Client: The target is a bacterial SET domain-containing protein-lysine N-methyltransferase, or possibly one domain of it.

Target sequence: MEGLEIKNTEQKGRGVFATRDFREGDLIETCHIIECPEQDTELIDRTFLYNYYFNWGPKRNKVAIALGYGSLYNHSYEPNGVYTKDFDKKLLIFKCLKPIKKGEEITVLYRDNPNDKTPVWFEVKK

Starting minibinder: GAGVPSDPHEIRAATREILDKMERIAEELKAPEEAKESLKKLRKAMRLLVGGIGFSVDPEEFDVEATMFAIIDQIEDERNREVMRSLLEAAIAQ

Consultant: Every structure and binding effect here is a computer prediction, not a measurement.

Client: Does the binder bind the target better with L42V, G51V and Q74K?

Consultant: No, it is predicted to bind far worse, with no reliable bound structure. None of the original residues makes much contact, but the binder's loop residue G51 lies beside target Y50, Y53 and N55. A branched valine may crowd that spot, though the other replacements could share the blame. The starting design remains the current lead.

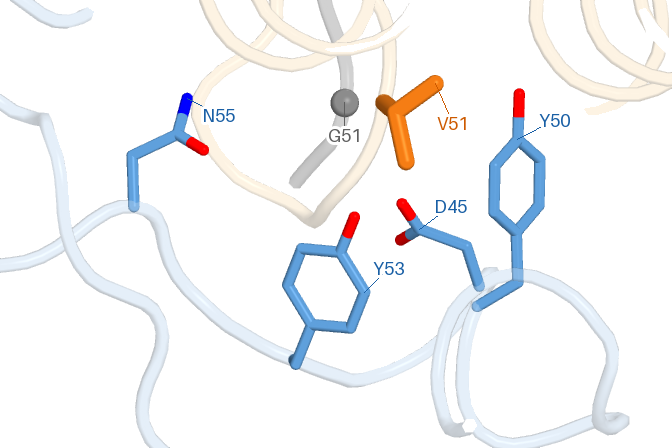
G51V near target Y50, Y53 and N55, with the old side chain gray, the new one orange and target residues blue. These views use one predicted model apiece and draw its polar contacts as dashes; the text counts only contacts that most of the models share.

Client: Explain what G51A, I53E and G54S do to binding.

Consultant: They are predicted to impair it severely, and no convincing complex forms. In the current lead, binder I53 nestles against target Y52, F54, S71 and Y110, and the backbone of binder G54 hydrogen-bonds to target R60. Glutamate may suit that aromatic pocket poorly, and losing both glycines could restrict the loop.

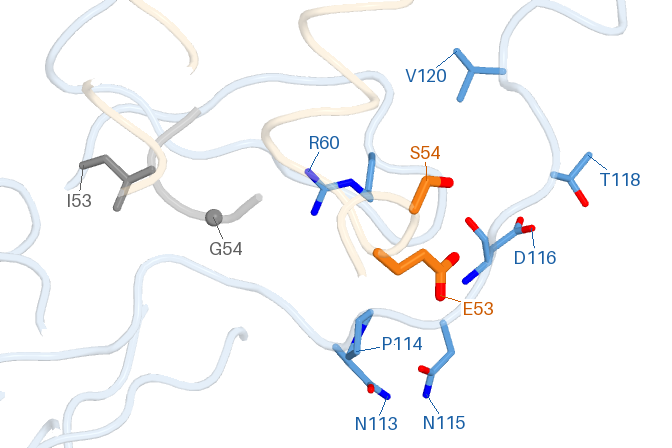
I53E and G54S, laid onto the earlier design's pose, with target R60, N113 and D116.

Client: Is the mutant with R47L, L48E and S56D worth synthesizing if my goal is higher predicted affinity?

Consultant: No, it is expected to bind far worse, and its placement is uncertain. In helix 2, binder R47 forms a salt bridge with target D45, which leucine cannot do. Binder L48 and S56 both rest against target R60, yet offering that arginine acidic partners does not rescue the mutant.

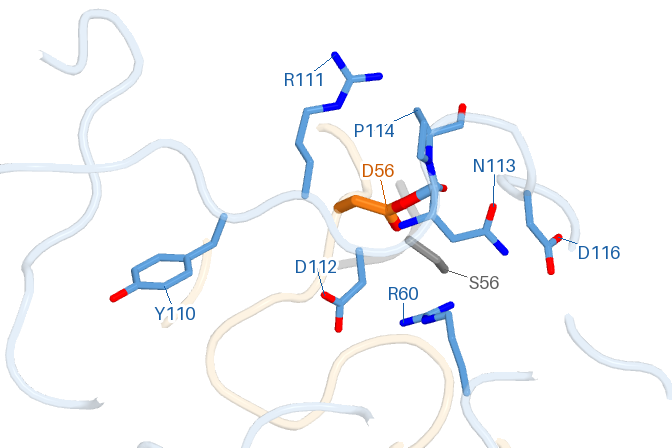
S56D with target R60, R111, D112 and D116.

Client: Would R43E, L49V and F55N tighten or loosen the grip on the target?

Consultant: Loosen it greatly, by prediction. Binder R43 sits near the like charge of target R46, but E43 meets like charges too, at target E42 and D45. Binder position 49 stays marginal. The backbone hydrogen bonds from the binder's loop residue 55 to target Y110 and D112 disappear, and the whole binder shifts, pulling its P8 away from target H75 and Y110.

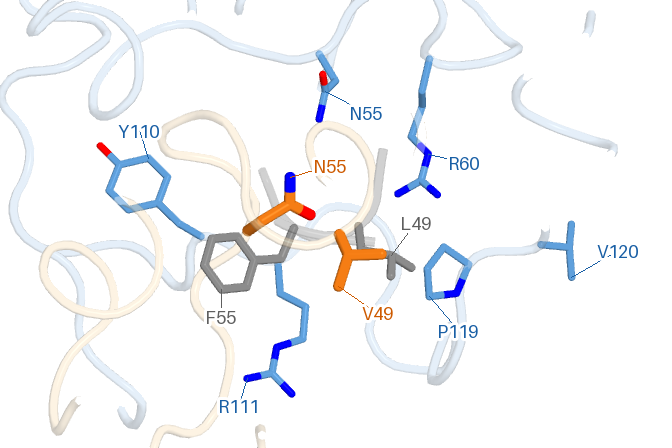
F55N and L49V with target R60, Y110, R111 and P119.

Client: Tell me whether R16M, K40R and L49I leave binding better or worse than in the current lead.

Consultant: Much worse in the prediction, with no dependable binding position. Binder R16, in helix 1, hydrogen-bonds to the backbone of target D45 and T47 and lies against Y50. Methionine cannot donate those bonds, which makes it the likeliest cause, since binder K40 and L49 only graze the target.

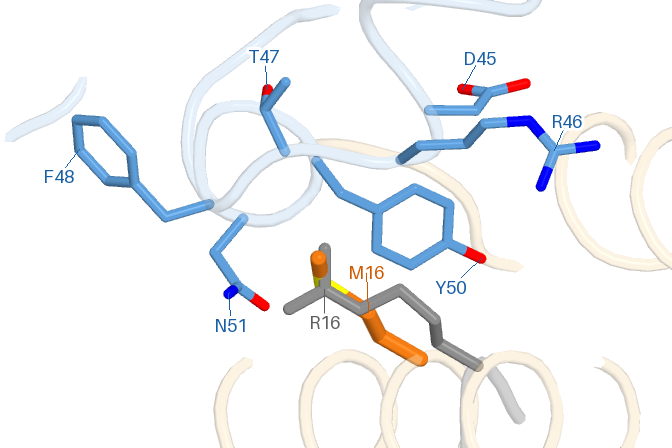
R16M with target D45, T47 and Y50.

Client: Might the mutant with H9V and R47S be expected to bind more poorly?

Consultant: Yes, far poorer binding is expected, and it has no trustworthy docked structure. Binder H9 leans on target Y110, while binder R47 reaches along target T41 to pair with D45. Serine is too short and uncharged to do that job, although H9V may also contribute.

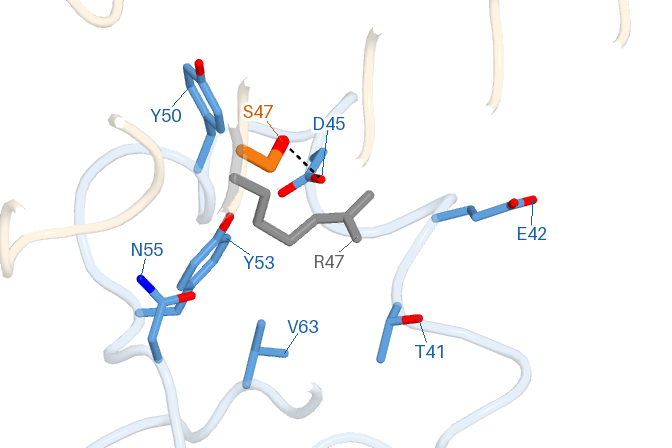
R47S with target T41, D45 and Y53.

Client: Does the binder bind better with F55V, S56P and D58E?

Consultant: No, far worse in the model, which cannot place it with confidence. This binder loop normally bonds to the backbone of target Y110 and D112 through F55, touches target R60 through S56, and pairs with target R111 through D58. Valine followed by proline could distort the backbone these contacts rely on.

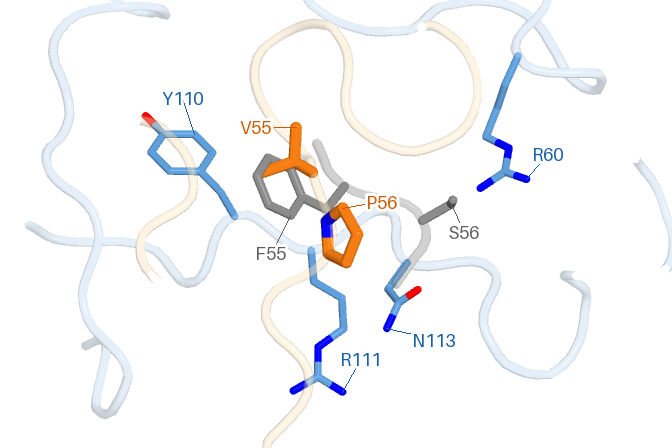
F55V and S56P with target R60, Y110 and R111.

Client: Explain what I53R and G54S do to binding.

Consultant: They are predicted to enhance it. Like the isoleucine, binder R53 contacts target Y52, F54 and Y110 and keeps the backbone pairing with Y53. It adds hydrogen bonds to Y110 and to the backbone of target N51, S71 and Y73. The pocket seems to suit a long chain ending in hydrogen-bond donors, much like the lysine such enzymes act on.

Binder S54 trades the glycine's bond to target R60 for one to the N55 backbone and touches target F54. Binder K44 also gains a salt bridge with target E38. Both replacements carry forward into the current lead.

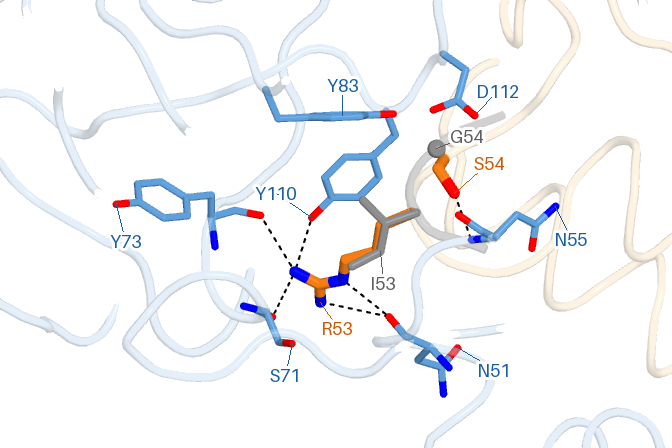
I53R and G54S with target N51, N55, S71, Y73 and Y110.

Client: Going by predicted binding strength, is the mutant with K41F, K44N and V57M worth synthesizing?

Consultant: No, it is predicted to bind much more weakly. Binder K44, in helix 2, forms salt bridges with target E38 and E123, whereas N44 makes no lasting contact. Binder F41 simply touches target V124 as the lysine does, and position 57 stays peripheral. Losing the charge at 44 is a plausible explanation.

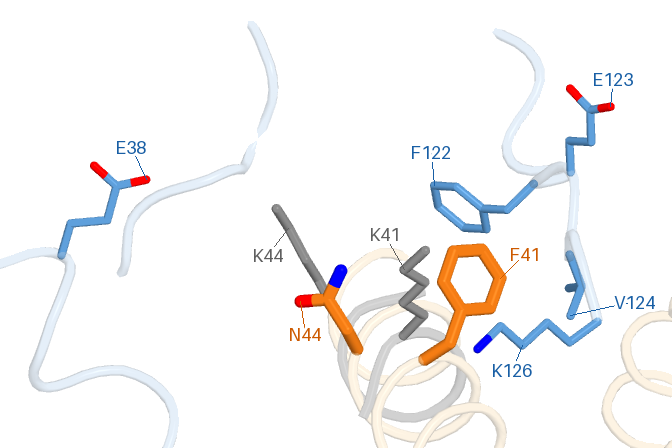
K41F and K44N with target E38, E123 and V124.

Client: Would R12Q, E23Q and K41D tighten or loosen the grip?

Consultant: Loosen it, the prediction says. Binder R12 hydrogen-bonds to target Y50 and N51, but Q12 only rests on Y50. Binder Q23 gives up the salt bridge with target R46, while D41 still touches target V124. New contacts elsewhere, including binder D58 with target R111, apparently do not make up for the losses in helix 1.

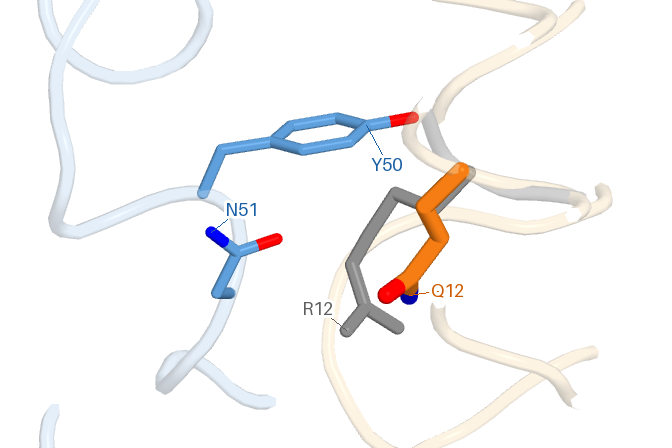
R12Q with target Y50 and N51.

Client: Tell me whether K41I, A45L and G51S leave binding better or worse.

Consultant: Far worse, as modelled. Binder I41 adds contact with target E123, L45 finds no steady partner, and S51 presses against target Y50 and Y53. Meanwhile, binder K44 loses target E38 and binder S54 leaves target F54. A side chain at 51 may push the loop out of place, which would also fit the valine and alanine mutants, but none isolates it.

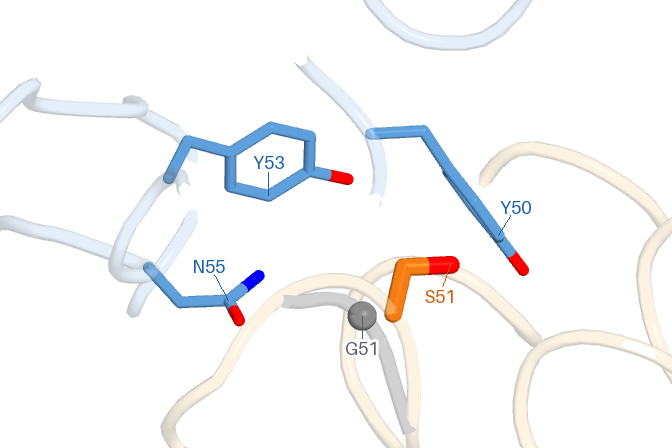
G51S with target Y50, Y53 and N55.

Client: Might the mutant with S38T, K40R and L48Q be expected to bind more poorly?

Consultant: No, it is expected to bind better. Binder Q48 keeps the leucine's contact with target R60 and V120 and adds hydrogen bonds to the backbone of target K59 and R60. Binder T38 and R40 only brush the target, and binder E60 loses its backbone bond to target Y77. The glutamine's amide is the likeliest source of the gain, though all three replacements enter the current lead together.

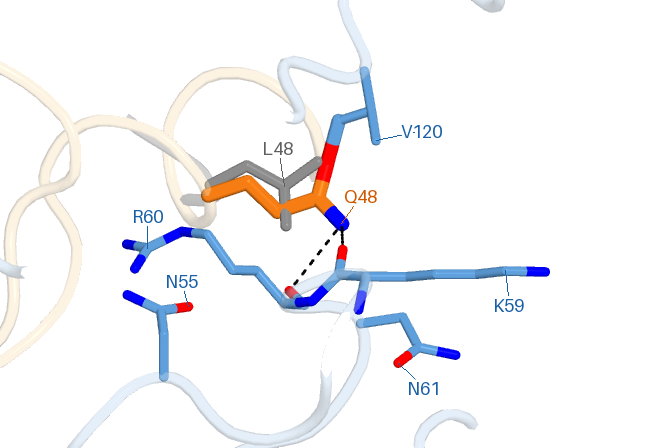
L48Q with target K59, R60 and V120.

Client: Does the binder bind better with E60M and Q74D?

Consultant: No, predicted binding is about the same. Binder M60 lies against target Y77 just as the glutamate does. In helix 3, binder D74 adds a salt bridge to the existing contact with target K125, perhaps too exposed to water to matter. Neither replacement is kept.

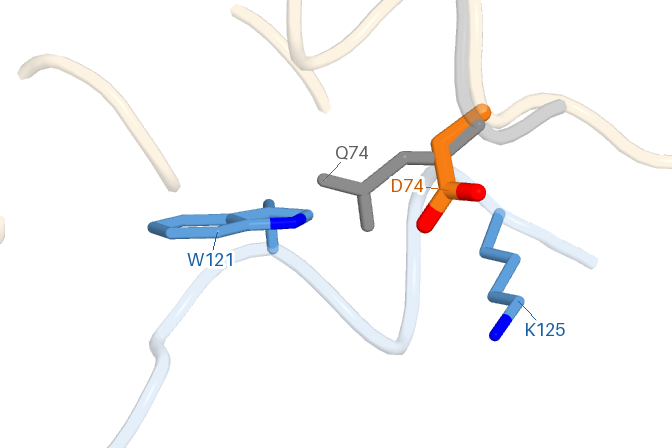
Q74D with target W121 and K125.

Client: Explain what S6E and R47K do to binding.

Consultant: They are predicted to impair it. Binder E6 preserves the serine's backbone bond to target Y77. Binder K47 still touches target D45 and Y53, but loses the arginine's salt bridge with D45 and hydrogen bond to T41. Positive charge alone seems insufficient here, and arginine's longer reach and broad tip probably matter.

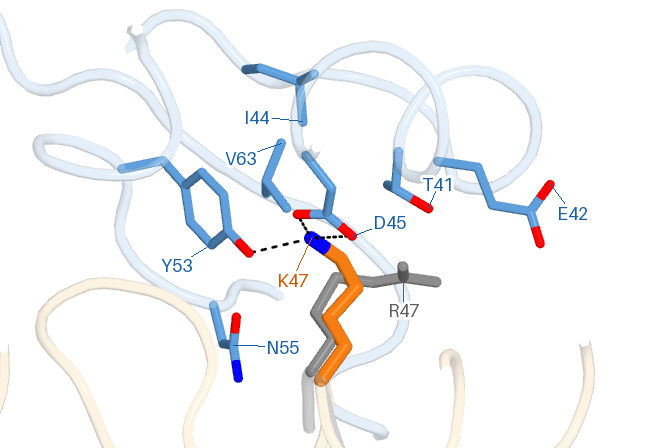
R47K with target T41, D45 and Y53.

Client: Is the mutant with E23R, R47I and Q48E worth synthesizing if I want a design predicted to bind more tightly?

Consultant: No, its computed binding is far worse. Binder R23 loses the salt bridge with target R46. Binder I47 abandons target T41 and D45 and touches only Y50. Binder E48 keeps its own backbone bond to target R60, but cannot donate the glutamine's hydrogen bonds. Any of these losses could contribute.

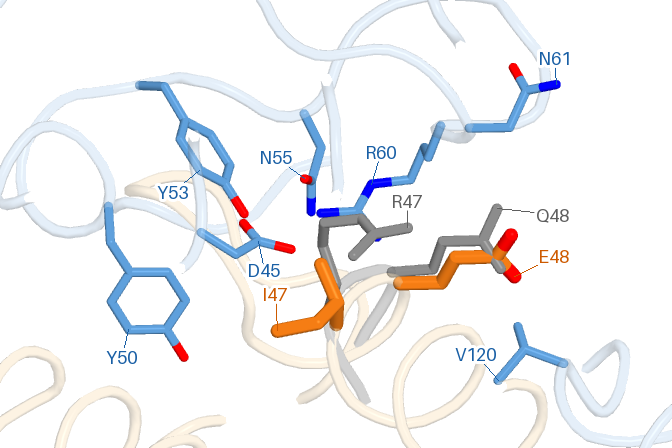
R47I and Q48E with target D45, Y50 and R60.

Client: Would L42Y, R43E and D58W tighten or loosen the grip?

Consultant: Loosen it sharply, according to the model. Binder Y42 finds no partner, E43 removes the like-charge pairing with target R46 without gaining a salt bridge, and W58 settles against target L109 and R111. Those local changes hardly explain the drop. Elsewhere, though, binder R16 loses its bonds to target D45 and T47, and binder K44 loses target E123.

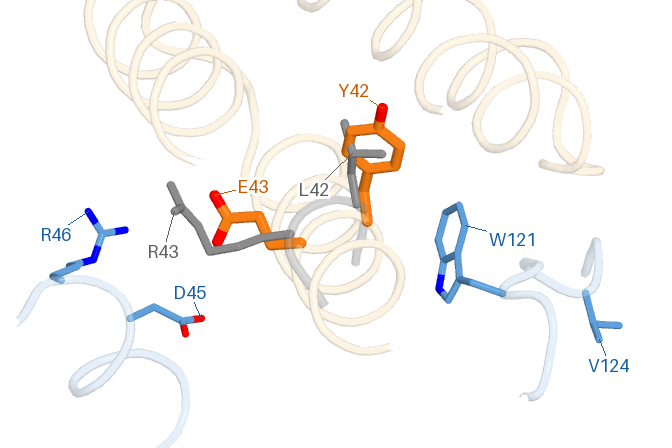
R43E and L42Y with target D45, R46 and V124.

Client: Tell me whether H9D, K41E and E60R leave binding better or worse than in the current lead.

Consultant: Better, by prediction. Binder D9 exchanges the histidine's contact with target Y110 for a salt bridge with target K12, which binder D7 now joins. Binder E41 moves from target V124 to F122 and E123, and binder R60 stays against target Y77. Binder D58 pairs with target R111, although binder K44 loses target E123 and binder Q48 loses its bond to target K59. The acidic patch facing K12 may drive the gain, but all three replacements carry forward together.

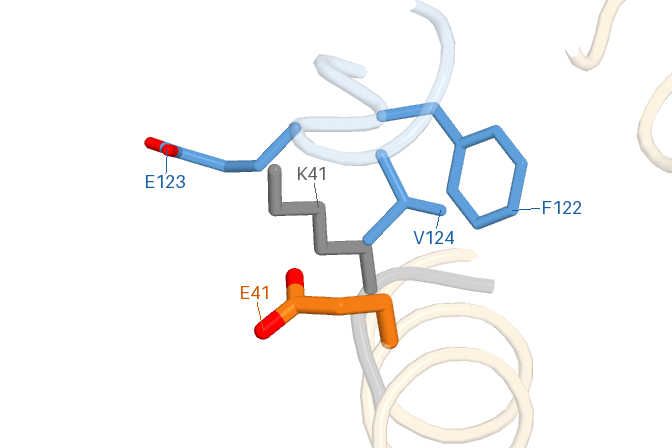
K41E with target F122, E123 and V124.

Client: Which design comes out best overall?

Consultant: That last mutant, which carries H9D, S38T, K40R, K41E, L48Q, I53R, G54S and E60R. It is predicted to bind far better than the starting design, with a confidently modelled interface.

Final sequence: GAGVPSDPDEIRAATREILDKMERIAEELKAPEEAKETLRELRKAMRQLVGGRSFSVDPREFDVEATMFAIIDQIEDERNREVMRSLLEAAIAQ

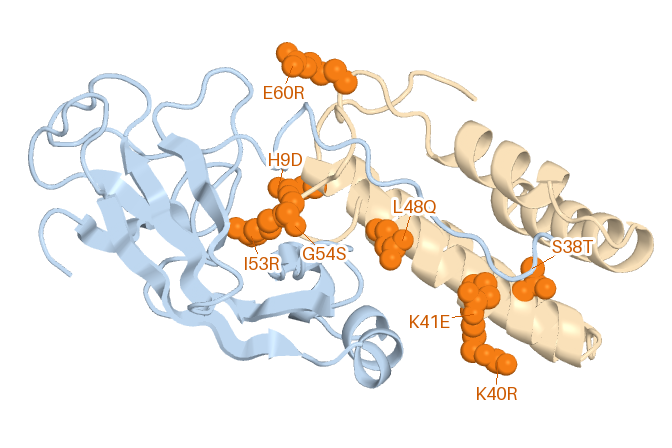
The final complex, with the target pale blue, the binder pale orange and side chains that differ from the start as orange spheres.

Client: What does this target want from a binder?

Consultant: The predictions favor a central binder loop with arginine at 53, filling the pocket of target Y52, F54 and Y110 and bonding to the surrounding backbone. Around it, they favor glycine at 51, serine at 54 and an undisturbed backbone at F55.

In the binder's helix 2, they favor arginine at 47 for target T41 and D45, lysine at 44 for target E38, and glutamine at 48 for the backbone of target R60. In and just before helix 1, they favor arginines at 12 and 16 for the target's stretch from D45 to N51, glutamate at 23 for target R46, and acids at 7 and 9 for target K12.

They argue against side chains at binder position 51, acids at 43, 48 or 53, proline at 56 and any tested substitute for R47, even lysine. Since every mutant combines replacements, these preferences are inferences rather than isolated effects.